# Designing a minibinder for a Parabacteroides mobilization protein

The target is a mobilization protein from Parabacteroides sp. PFB2-10.

Target sequence: MLTIQQEHETTMGKLKQELKKIHDLFPQIKELLWIEKLLLAMRFSEALIKEILKMKPVGFKGSVYSPEYQRYFKTEHSVAEIKPHSKEPDKYQLTLDGVSDTNWRRQKNVEFQEPMGIKIKEEPEIGERKGFRM

Starting binder sequence: NHELRRALRTAIDLQFEALRIMKRGIETPKMRNLYLTARAIAIEARDYLRSKDSLSPADIVFLFRKILEAYDVMGEFQDELNELARNQ

Folding the sequences together gives this model.
């Protein structure tokens, strides 16, 4: 029993070290794990997150939580996709309807607050990535 | 891909070790379920890797996550094994 238990623990330790080497060799893994945390913060379901992490366009509807505005924004149809970052090609970004997740939430918040007649003047800087790790 | 193949081989070795443990009668229903779960994950990862001529960044992350999932499940198997050994 003790010898078998020790063998299994040793192999567990070996696998842990091999996974650490892979994580360190492939920086895209760190980026996609960060995007997973971002999707959780926006309260996407685990099932939807799993599909999005396949890096193909995923259609969805429902509510998206915004931590910075502390509210939900509804969509009847949106598309989530993880794409290479436009300005940093070794990084990834989460897009919603073709824009960064940060800009998507900002645009929804403007639409939520802005009266109909004044929202046409809102042209903030687009493409800036926010909401990822520090 | 060498690093991913090596890690996957080690994850499969864990399954063979777990099976040998249970064949000696050292098993609980929880251990068997954990073994079957981790085995299915490892087989899925192996089949996925074998189906690819080359790996995209998404393929690398998918395989890494699958191997990590199998590792986590076998960690629970190890915890159960340790508890069983403590209780004799």
């Amino acid at each position: 029993m003790l010898t078998i238990q020790q063998e299994h623990e040793t192999t567990m330790g070996k696998l842990k070290q091999e996974l650490k080497k892979i994580h360190d060799l492939f920086p895209q893994i760190k980026e996609l794990l960060w995007i997973e945390k971002l999707l959780l913060a926006m309260r996407f379901s685990e099932a939807l997150i799993k599909e999005i992490l396949k890096m193909k366009p995923v259609g969805f509807k429902g509510s998206v939580y915004s931590p910075e505005y502390q509210r939900y924004f509804k969509t009847e149809h949106s598309v989530a996709e993880i794409k290479p970052h436009s300005k940093e090609p070794d990084k990834y970004q989460l897009t919603l309807d073709g824009v960064s997740d940060t800009n998507w939430r900002r645009q929804k918040n403007v639409e939520f607050q802005e009266p109909m007649g004044i929202k046409i003047k809102e042209e903030p800087e687009i493409g800036e990535r926010k909401g990822f790790r520090m | 891909n060498h690093e991913l193949r090596r890690a996957l081989r080690t994850a499969i070795d864990l399954q063979f070790e777990a099976l040998r443990i249970m064949k000696r009668g050292i098993e609980t229903p929880k251990m068997r379920n954990l073994y079957l779960t981790a085995r299915a994950i490892a087989i899925e990862a192996r089949d996925y890797l074998r189906s690819k001529d080359s790996l995209s960044p998404a393929d690398i992350v998918f395989l890494f996550r699958k191997i990590l999932e199998a590792y986590d499940v076998m960690g629970e198997f190890q915890d159960e094994l340790n508890e069983l050994a403590r209780n004799q």

Every structure and binding outcome here is a computer prediction, not a measurement.

## Round 1: D13E

Q: Binder Asp13, in helix 1, only grazes target Thr11. What does D13E do?

A: Predicted affinity is essentially unchanged. The longer glutamate rests against Thr11, but this small contact seems to add little. The starting binder remains the best design so far.

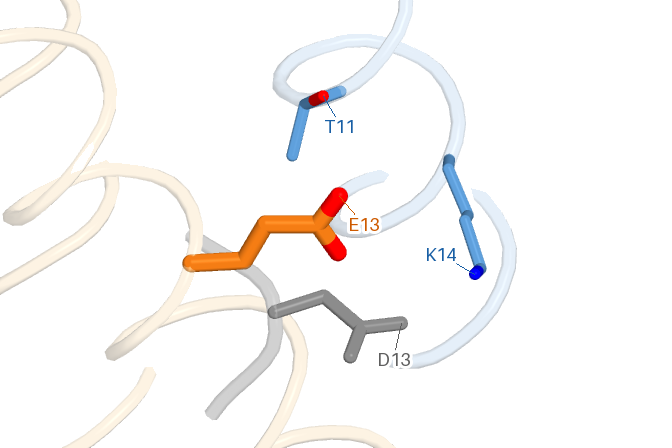
D13E near target Thr11 and Lys14, with the old side chain gray, the new one orange and target residues blue. Throughout, dashed lines are the polar contacts of just the one model drawn; a bond that most other predictions lack is treated as absent in the text.

## Round 2: Q78N

Q: Binder Gln78, in helix 3, hydrogen-bonds to target His8 and the backbone of Glu9, and also lies against Glu9. How does Q78N fare?

A: It ranks about the same and is not kept. The shorter Asn78 touches His8 but loses those bonds. Binder Asn82 gains a hydrogen bond to target Glu9, which may compensate.

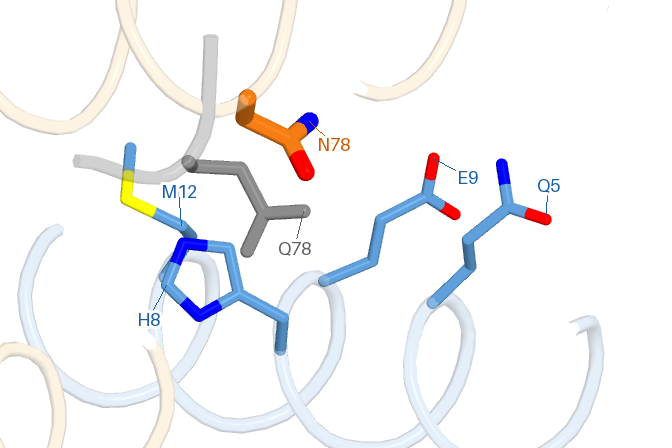
Q78N with target Gln5, His8, Glu9 and Met12.

## Round 3: L14Y and R20K

Q: In binder helix 1, Leu14 sits against target His8, Thr11 and Met12, while Arg20 forms a salt bridge with target Glu7. What follows from L14Y with R20K?

A: Predicted affinity falls, and both mutations are dropped. Tyr14 keeps leucine's partners and hydrogen-bonds to His8, while binder Gln78 loses its bond to that histidine. Lys20, though still positive, finds no lasting partner. The bulky ring, the missing salt bridge or both could be responsible.

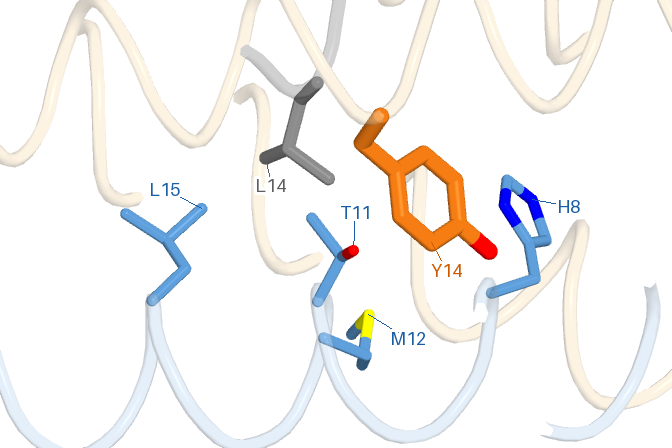
L14Y with target His8, Thr11, Met12 and Leu15.

## Round 4: L14F and R24S

Q: Binder Leu14 contacts target His8, Thr11 and Met12, and binder Arg24 leans on target Ile4. What happens with L14F and R24S?

A: The design ranks worse and is set aside. Phe14 touches the same residues as leucine, but the short Ser24 loses hold of the target. As in round 3, a ring at 14 arrives as an arginine contact disappears, so the causes cannot be separated.

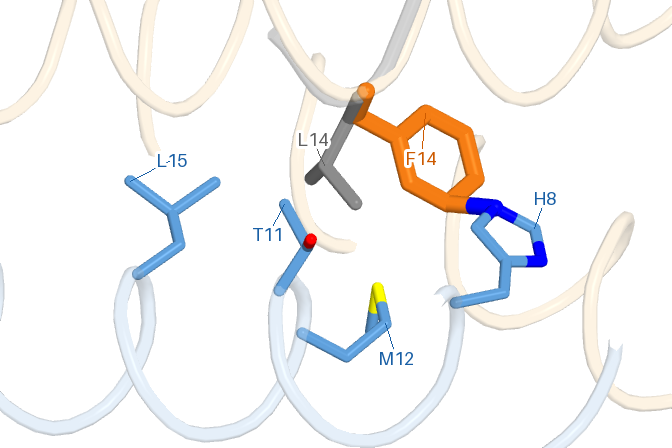
L14F with target His8, Thr11, Met12 and Leu15.

## Round 5: A58F and Y71W

Q: In binder helix 3, Ala58 hardly reaches target Lys54, while Tyr71 covers target Met12, Leu15, Lys16 and Leu19. What do A58F and Y71W bring?

A: The ranking holds steady, so neither stays. Phe58 spreads over target Lys50, Leu53 and Lys54. Trp71 keeps tyrosine's partners and hydrogen-bonds to the Met12 backbone. The added contacts do not explain the flat result.

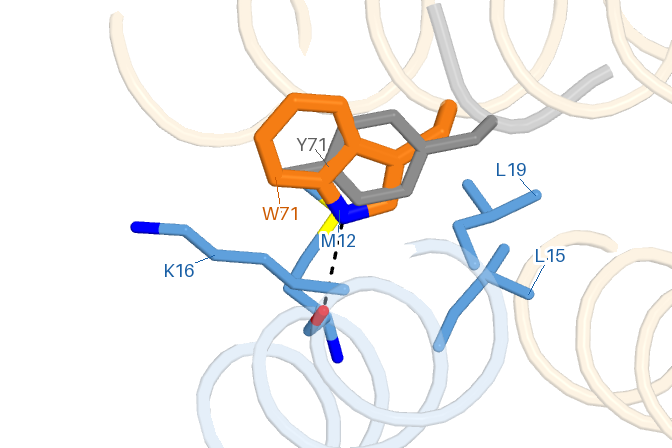
Y71W with target Met12, Leu15, Lys16 and Leu19.

## Round 6: A85L

Q: Binder Ala85, near the end of helix 3, brushes target Met1 and Gln5. Does A85L matter?

A: Predicted affinity stays level, and alanine remains. Leu85 meets both residues more fully, but binder Gln78 loses its bond to the target Glu9 backbone. Extra hydrophobic contact at this edge may be worth little.

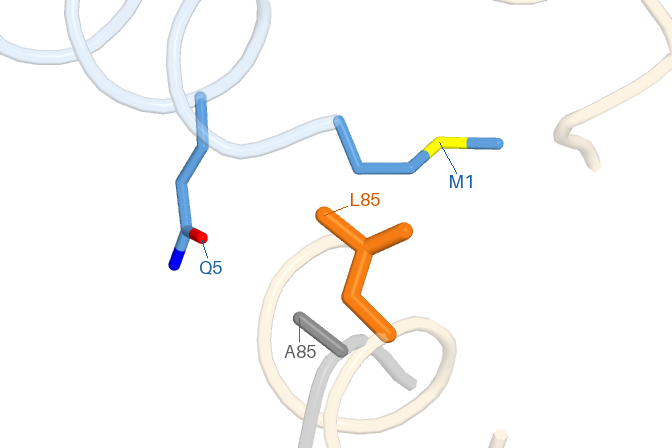
A85L with target Met1 and Gln5.

## Round 7: E3Y and Q78T

Q: Binder Glu3, early in helix 1, lies on target Ile22 and Leu25, and binder Gln78 bonds to target His8 and Glu9. How do E3Y and Q78T compare?

A: They rank alongside the best design so far and are not adopted. Tyr3 adds contact with target Lys21, while Thr78 keeps the His8 hydrogen bond but lets go of Glu9. The effects may be small, or they may cancel.

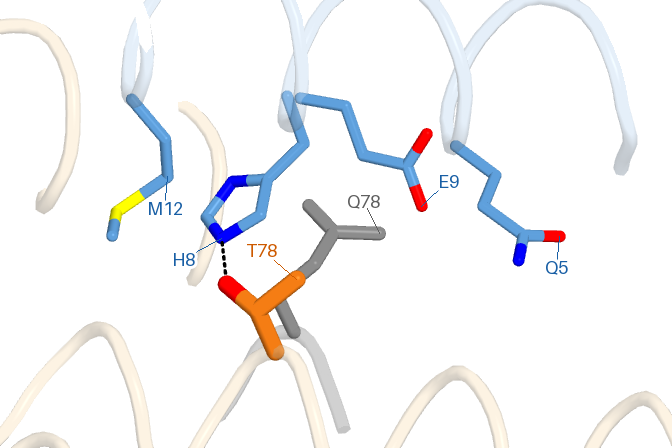
Q78T with target Gln5, His8, Glu9 and Met12.

## Round 8: E3D

Q: Binder Glu3 touches the hydrophobic target residues Ile22 and Leu25. What does shortening it with E3D do?

A: Predicted affinity is much the same, so glutamate stays. Asp3 keeps Ile22, gives up Leu25 and forms a salt bridge with target Lys21. Such ion pairs often gain little when water competes for both charges, which may apply here.

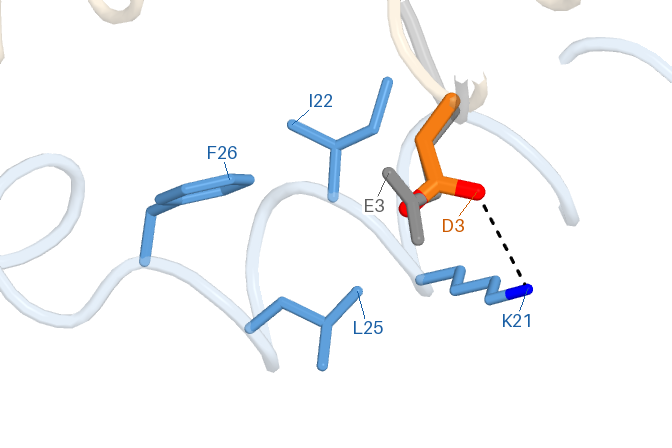
E3D with target Lys21, Ile22, Leu25 and Phe26.

## Round 9: E3M and Q78T

Q: Binder Glu3 rests on target Ile22 and Leu25, and binder Gln78 bonds to target His8 and Glu9. What comes of E3M with Q78T?

A: The ranking does not shift appreciably, and neither is kept. Met3 adds contact with target Lys21. Thr78 retains the His8 bond, while binder Asn82 picks up Glu9. Position 3 appears to accept acidic, aromatic and flexible hydrophobic side chains alike.

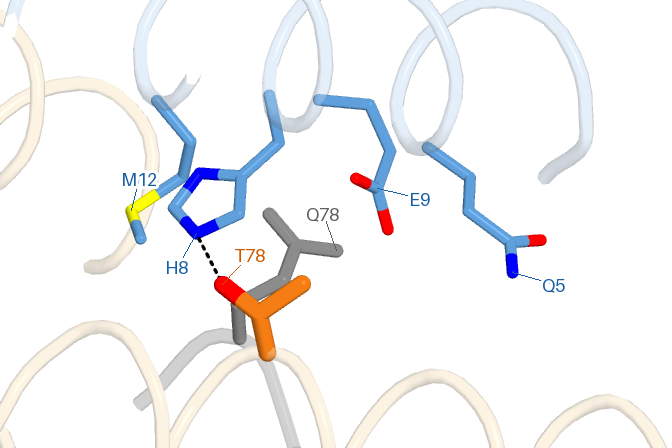
Q78T with target Gln5, His8, Glu9 and Met12.

## Round 10: F64L

Q: Binder Phe64, in helix 3, nestles among target Leu19, Ile22, His23, Ile29 and Leu33. What is the effect of F64L?

A: Predicted affinity is lower, so phenylalanine stays. Leu64 reaches only Ile22. Although also hydrophobic, leucine probably lacks the breadth to fill this largely nonpolar site as the ring does.

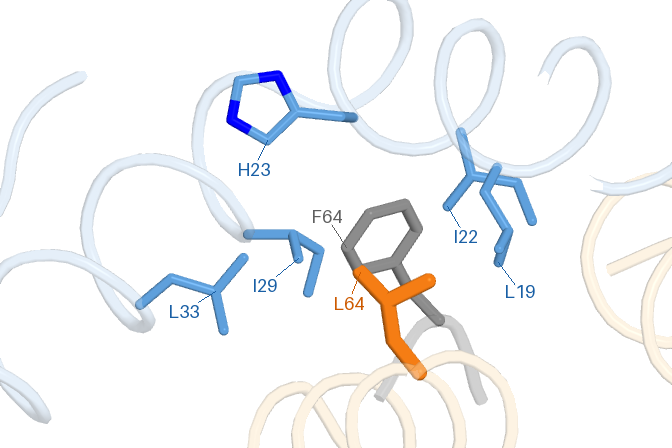
F64L with target Leu19, Ile22, His23, Ile29 and Leu33.

## Round 11: L14V

Q: Binder Leu14 lies against target His8, Thr11 and Met12. How does L14V alone perform?

A: It ranks about equally and is not carried forward. Val14 touches the same residues, suggesting that leucine's extra length is unnecessary.

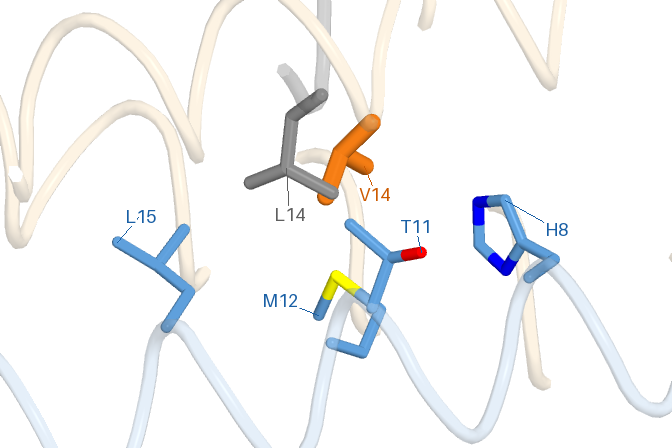
L14V with target His8, Thr11, Met12 and Leu15.

## Round 12: P57K

Q: Binder Pro57, at the start of helix 3, skims target Gln28 and Tyr92. What does P57K change?

A: Predicted affinity hardly moves, and proline remains. Lys57 contacts Gln28 and forms a salt bridge with target Asp90, while binder Glu44 pairs with target Lys50. The cost of stripping water from these charges may offset their attraction.

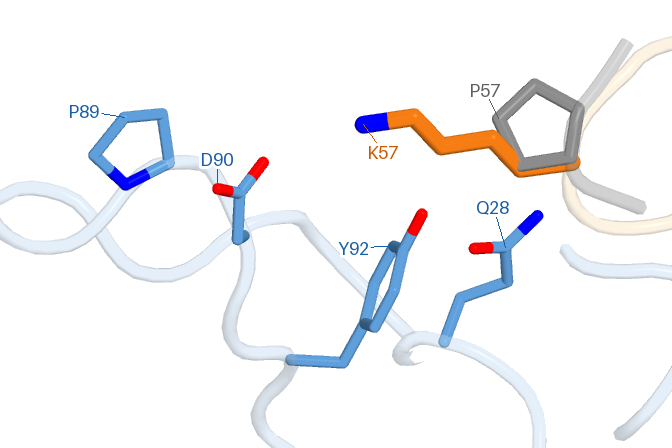
P57K with target Gln28, Pro89, Asp90 and Tyr92.

## Round 13: I67V

Q: Binder Ile67, in helix 3, touches target Leu19. Does I67V make a difference?

A: The ranking is practically unchanged, so isoleucine stays. Val67 still reaches Leu19, and the missing methyl group seems dispensable.

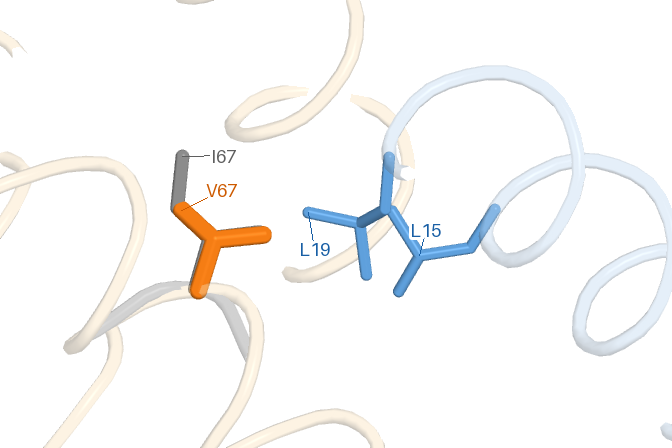
I67V with target Leu15 and Leu19.

## Round 14: A58Y and N82T

Q: Binder Ala58 grazes target Lys54, and binder Asn82 hydrogen-bonds to target Gln5. Where do A58Y and N82T leave the design?

A: It ranks level with the best design so far, and both are dropped. Tyr58 settles on target Leu53 and Lys54, while Thr82 loses the bond and only brushes Gln5 and Glu9. A gain at one end of helix 3 may balance a loss at the other.

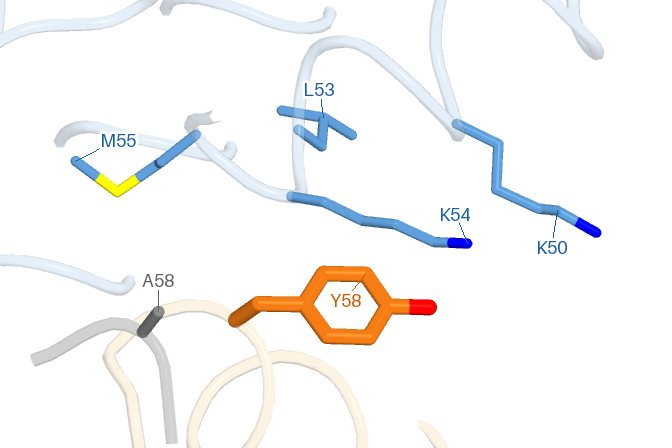
A58Y with target Lys50, Leu53, Lys54 and Met55.

## Round 15: P57N and I60L

Q: Binder Pro57 skims target Gln28 and Tyr92, while binder Ile60 presses on target Phe26 and Ile29. What results from P57N with I60L?

A: Predicted affinity is similar, and neither is retained. Asn57 meets Gln28, but Leu60 loses isoleucine's hydrophobic partners. New contacts nearby may compensate, including binder Val61 with target Leu33 and a salt bridge from binder Arg65 to target Glu46.

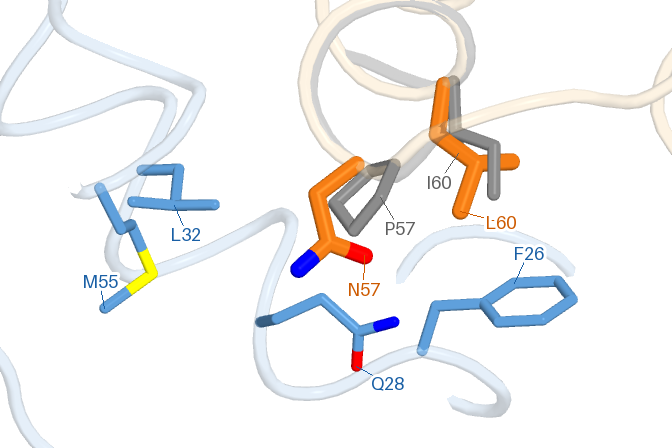
P57N and I60L with target Phe26, Gln28, Leu32 and Met55, the old binder overlaid on the new pose.

## Round 16: L14T

Q: Binder Leu14 contacts target His8, Thr11 and Met12. What happens with the small, polar substitution L14T?

A: Predicted affinity rises, making this the best design so far. The binder shifts on the target. Thr14 now lies against target Lys14, Leu15 and Glu18, and hydrogen-bonds to Glu18. Binder Leu4 gains target Phe26 and binder Leu8 gains target Ile22, while binder Glu3 and Arg6 lose contacts.

Valine is similar in size but left the ranking unchanged, so threonine's hydroxyl may favor the new position. The benefit probably includes the rearranged hydrophobic contacts.

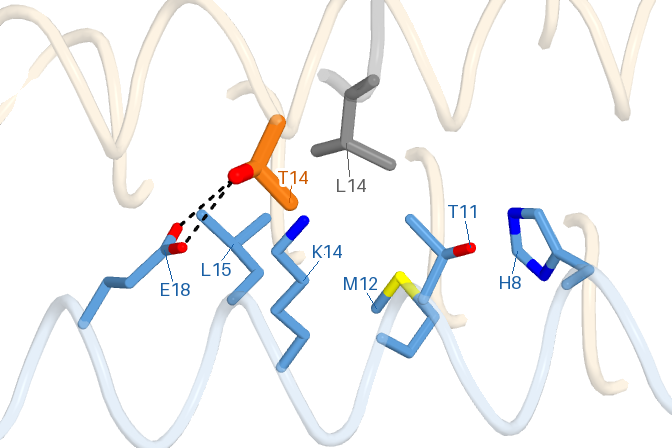
L14T with target His8, Thr11, Met12, Lys14, Leu15 and Glu18.

## Round 17: P57N and Y71A

Q: In the L14T design, binder Pro57 lightly touches target Phe26 and Leu53, while binder Tyr71 covers target Met12, Leu15, Lys16 and Leu19. What do P57N and Y71A do?

A: The pair ranks better and joins L14T in the best design so far. Asn57 contacts target Leu32 and hydrogen-bonds to the Leu53 backbone. Ala71 only grazes Met12 and Leu15, and binder Ile67 loses target Leu19.

The new bond may secure the start of helix 3, or removing the ring may let the helix settle. Neither mutation is tested alone, and P57N in round 15 had a different background, so the credit cannot be divided.

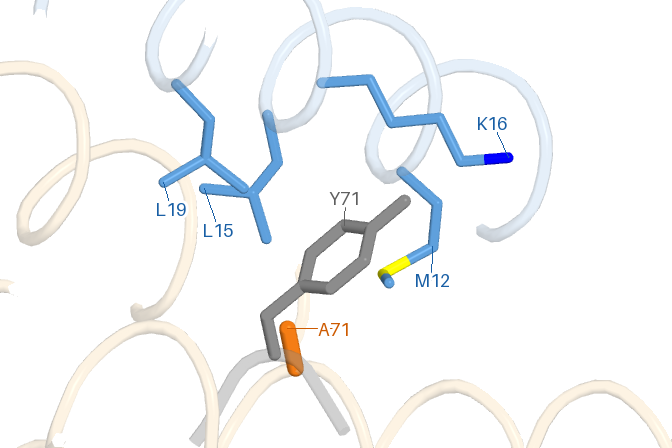
Y71A with target Met12, Leu15, Lys16 and Leu19.

## Round 18: T14Y

Q: Binder Thr14 now rests on target Lys14 and Leu15. How does T14Y fare?

A: Predicted affinity is far lower, so threonine stays. The binder shifts again, placing Tyr14 against target His8, Thr11 and Met12, where leucine once sat. Binder Leu4 loses target Phe26, and binder Leu8 loses target Ile22. The ring probably cannot fit the arrangement adopted with threonine, and may also have contributed to the losses in rounds 3 and 4.

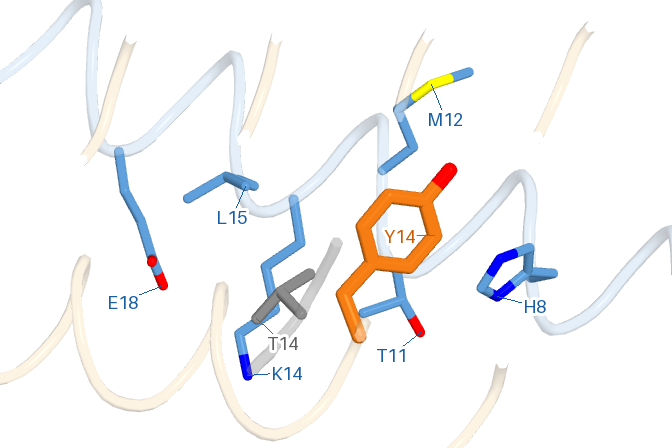
T14Y with target His8, Thr11, Met12, Lys14, Leu15 and Glu18.

## The final design

The overall best comes from round 17 and carries L14T, P57N and Y71A. It ranks far better than the start, and its interface is predicted with confidence.

Final binder sequence: NHELRRALRTAIDTQFEALRIMKRGIETPKMRNLYLTARAIAIEARDYLRSKDSLSNADIVFLFRKILEAADVMGEFQDELNELARNQ

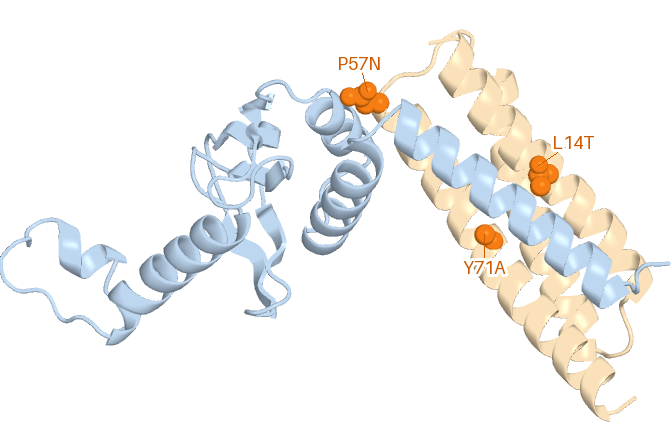
The final complex, with the target pale blue, the binder pale orange and side chains that differ from the start shown as orange spheres.

## What this target wants from a binder

The predictions favor a hydrophobic center built from binder helices 1 and 3. Position 64 prefers phenylalanine to leucine, with the ring resting among target Leu19, Ile22, Ile29 and Leu33. Binder Leu4, Leu8, Ile60, Val61 and Leu68 extend this nonpolar surface.

At binder position 14, the predictions favor small, polar threonine beside target Lys14 and Leu15. Its hydrogen bond to Glu18 is absent from the final model, so its influence on helix placement may matter more. With Thr14 present, they also favor asparagine at 57, bonded to the target Leu53 backbone, together with alanine at 71.

Polar contacts complete the modelled interface. Binder Glu17, Arg24 and Arg65 pair with target Lys14, Glu7 and Glu36, respectively, while binder Gln78 and Asn82 hydrogen-bond to the target's Gln5 to Glu9 stretch. These last two positions appear to tolerate substitution.

The predictions argue against an aromatic ring at binder position 14 and against shrinking Phe64. They also give little reason to add contacts for their own sake, since larger side chains at 3, 13, 58 and 85 touch more of the target without improving the ranking.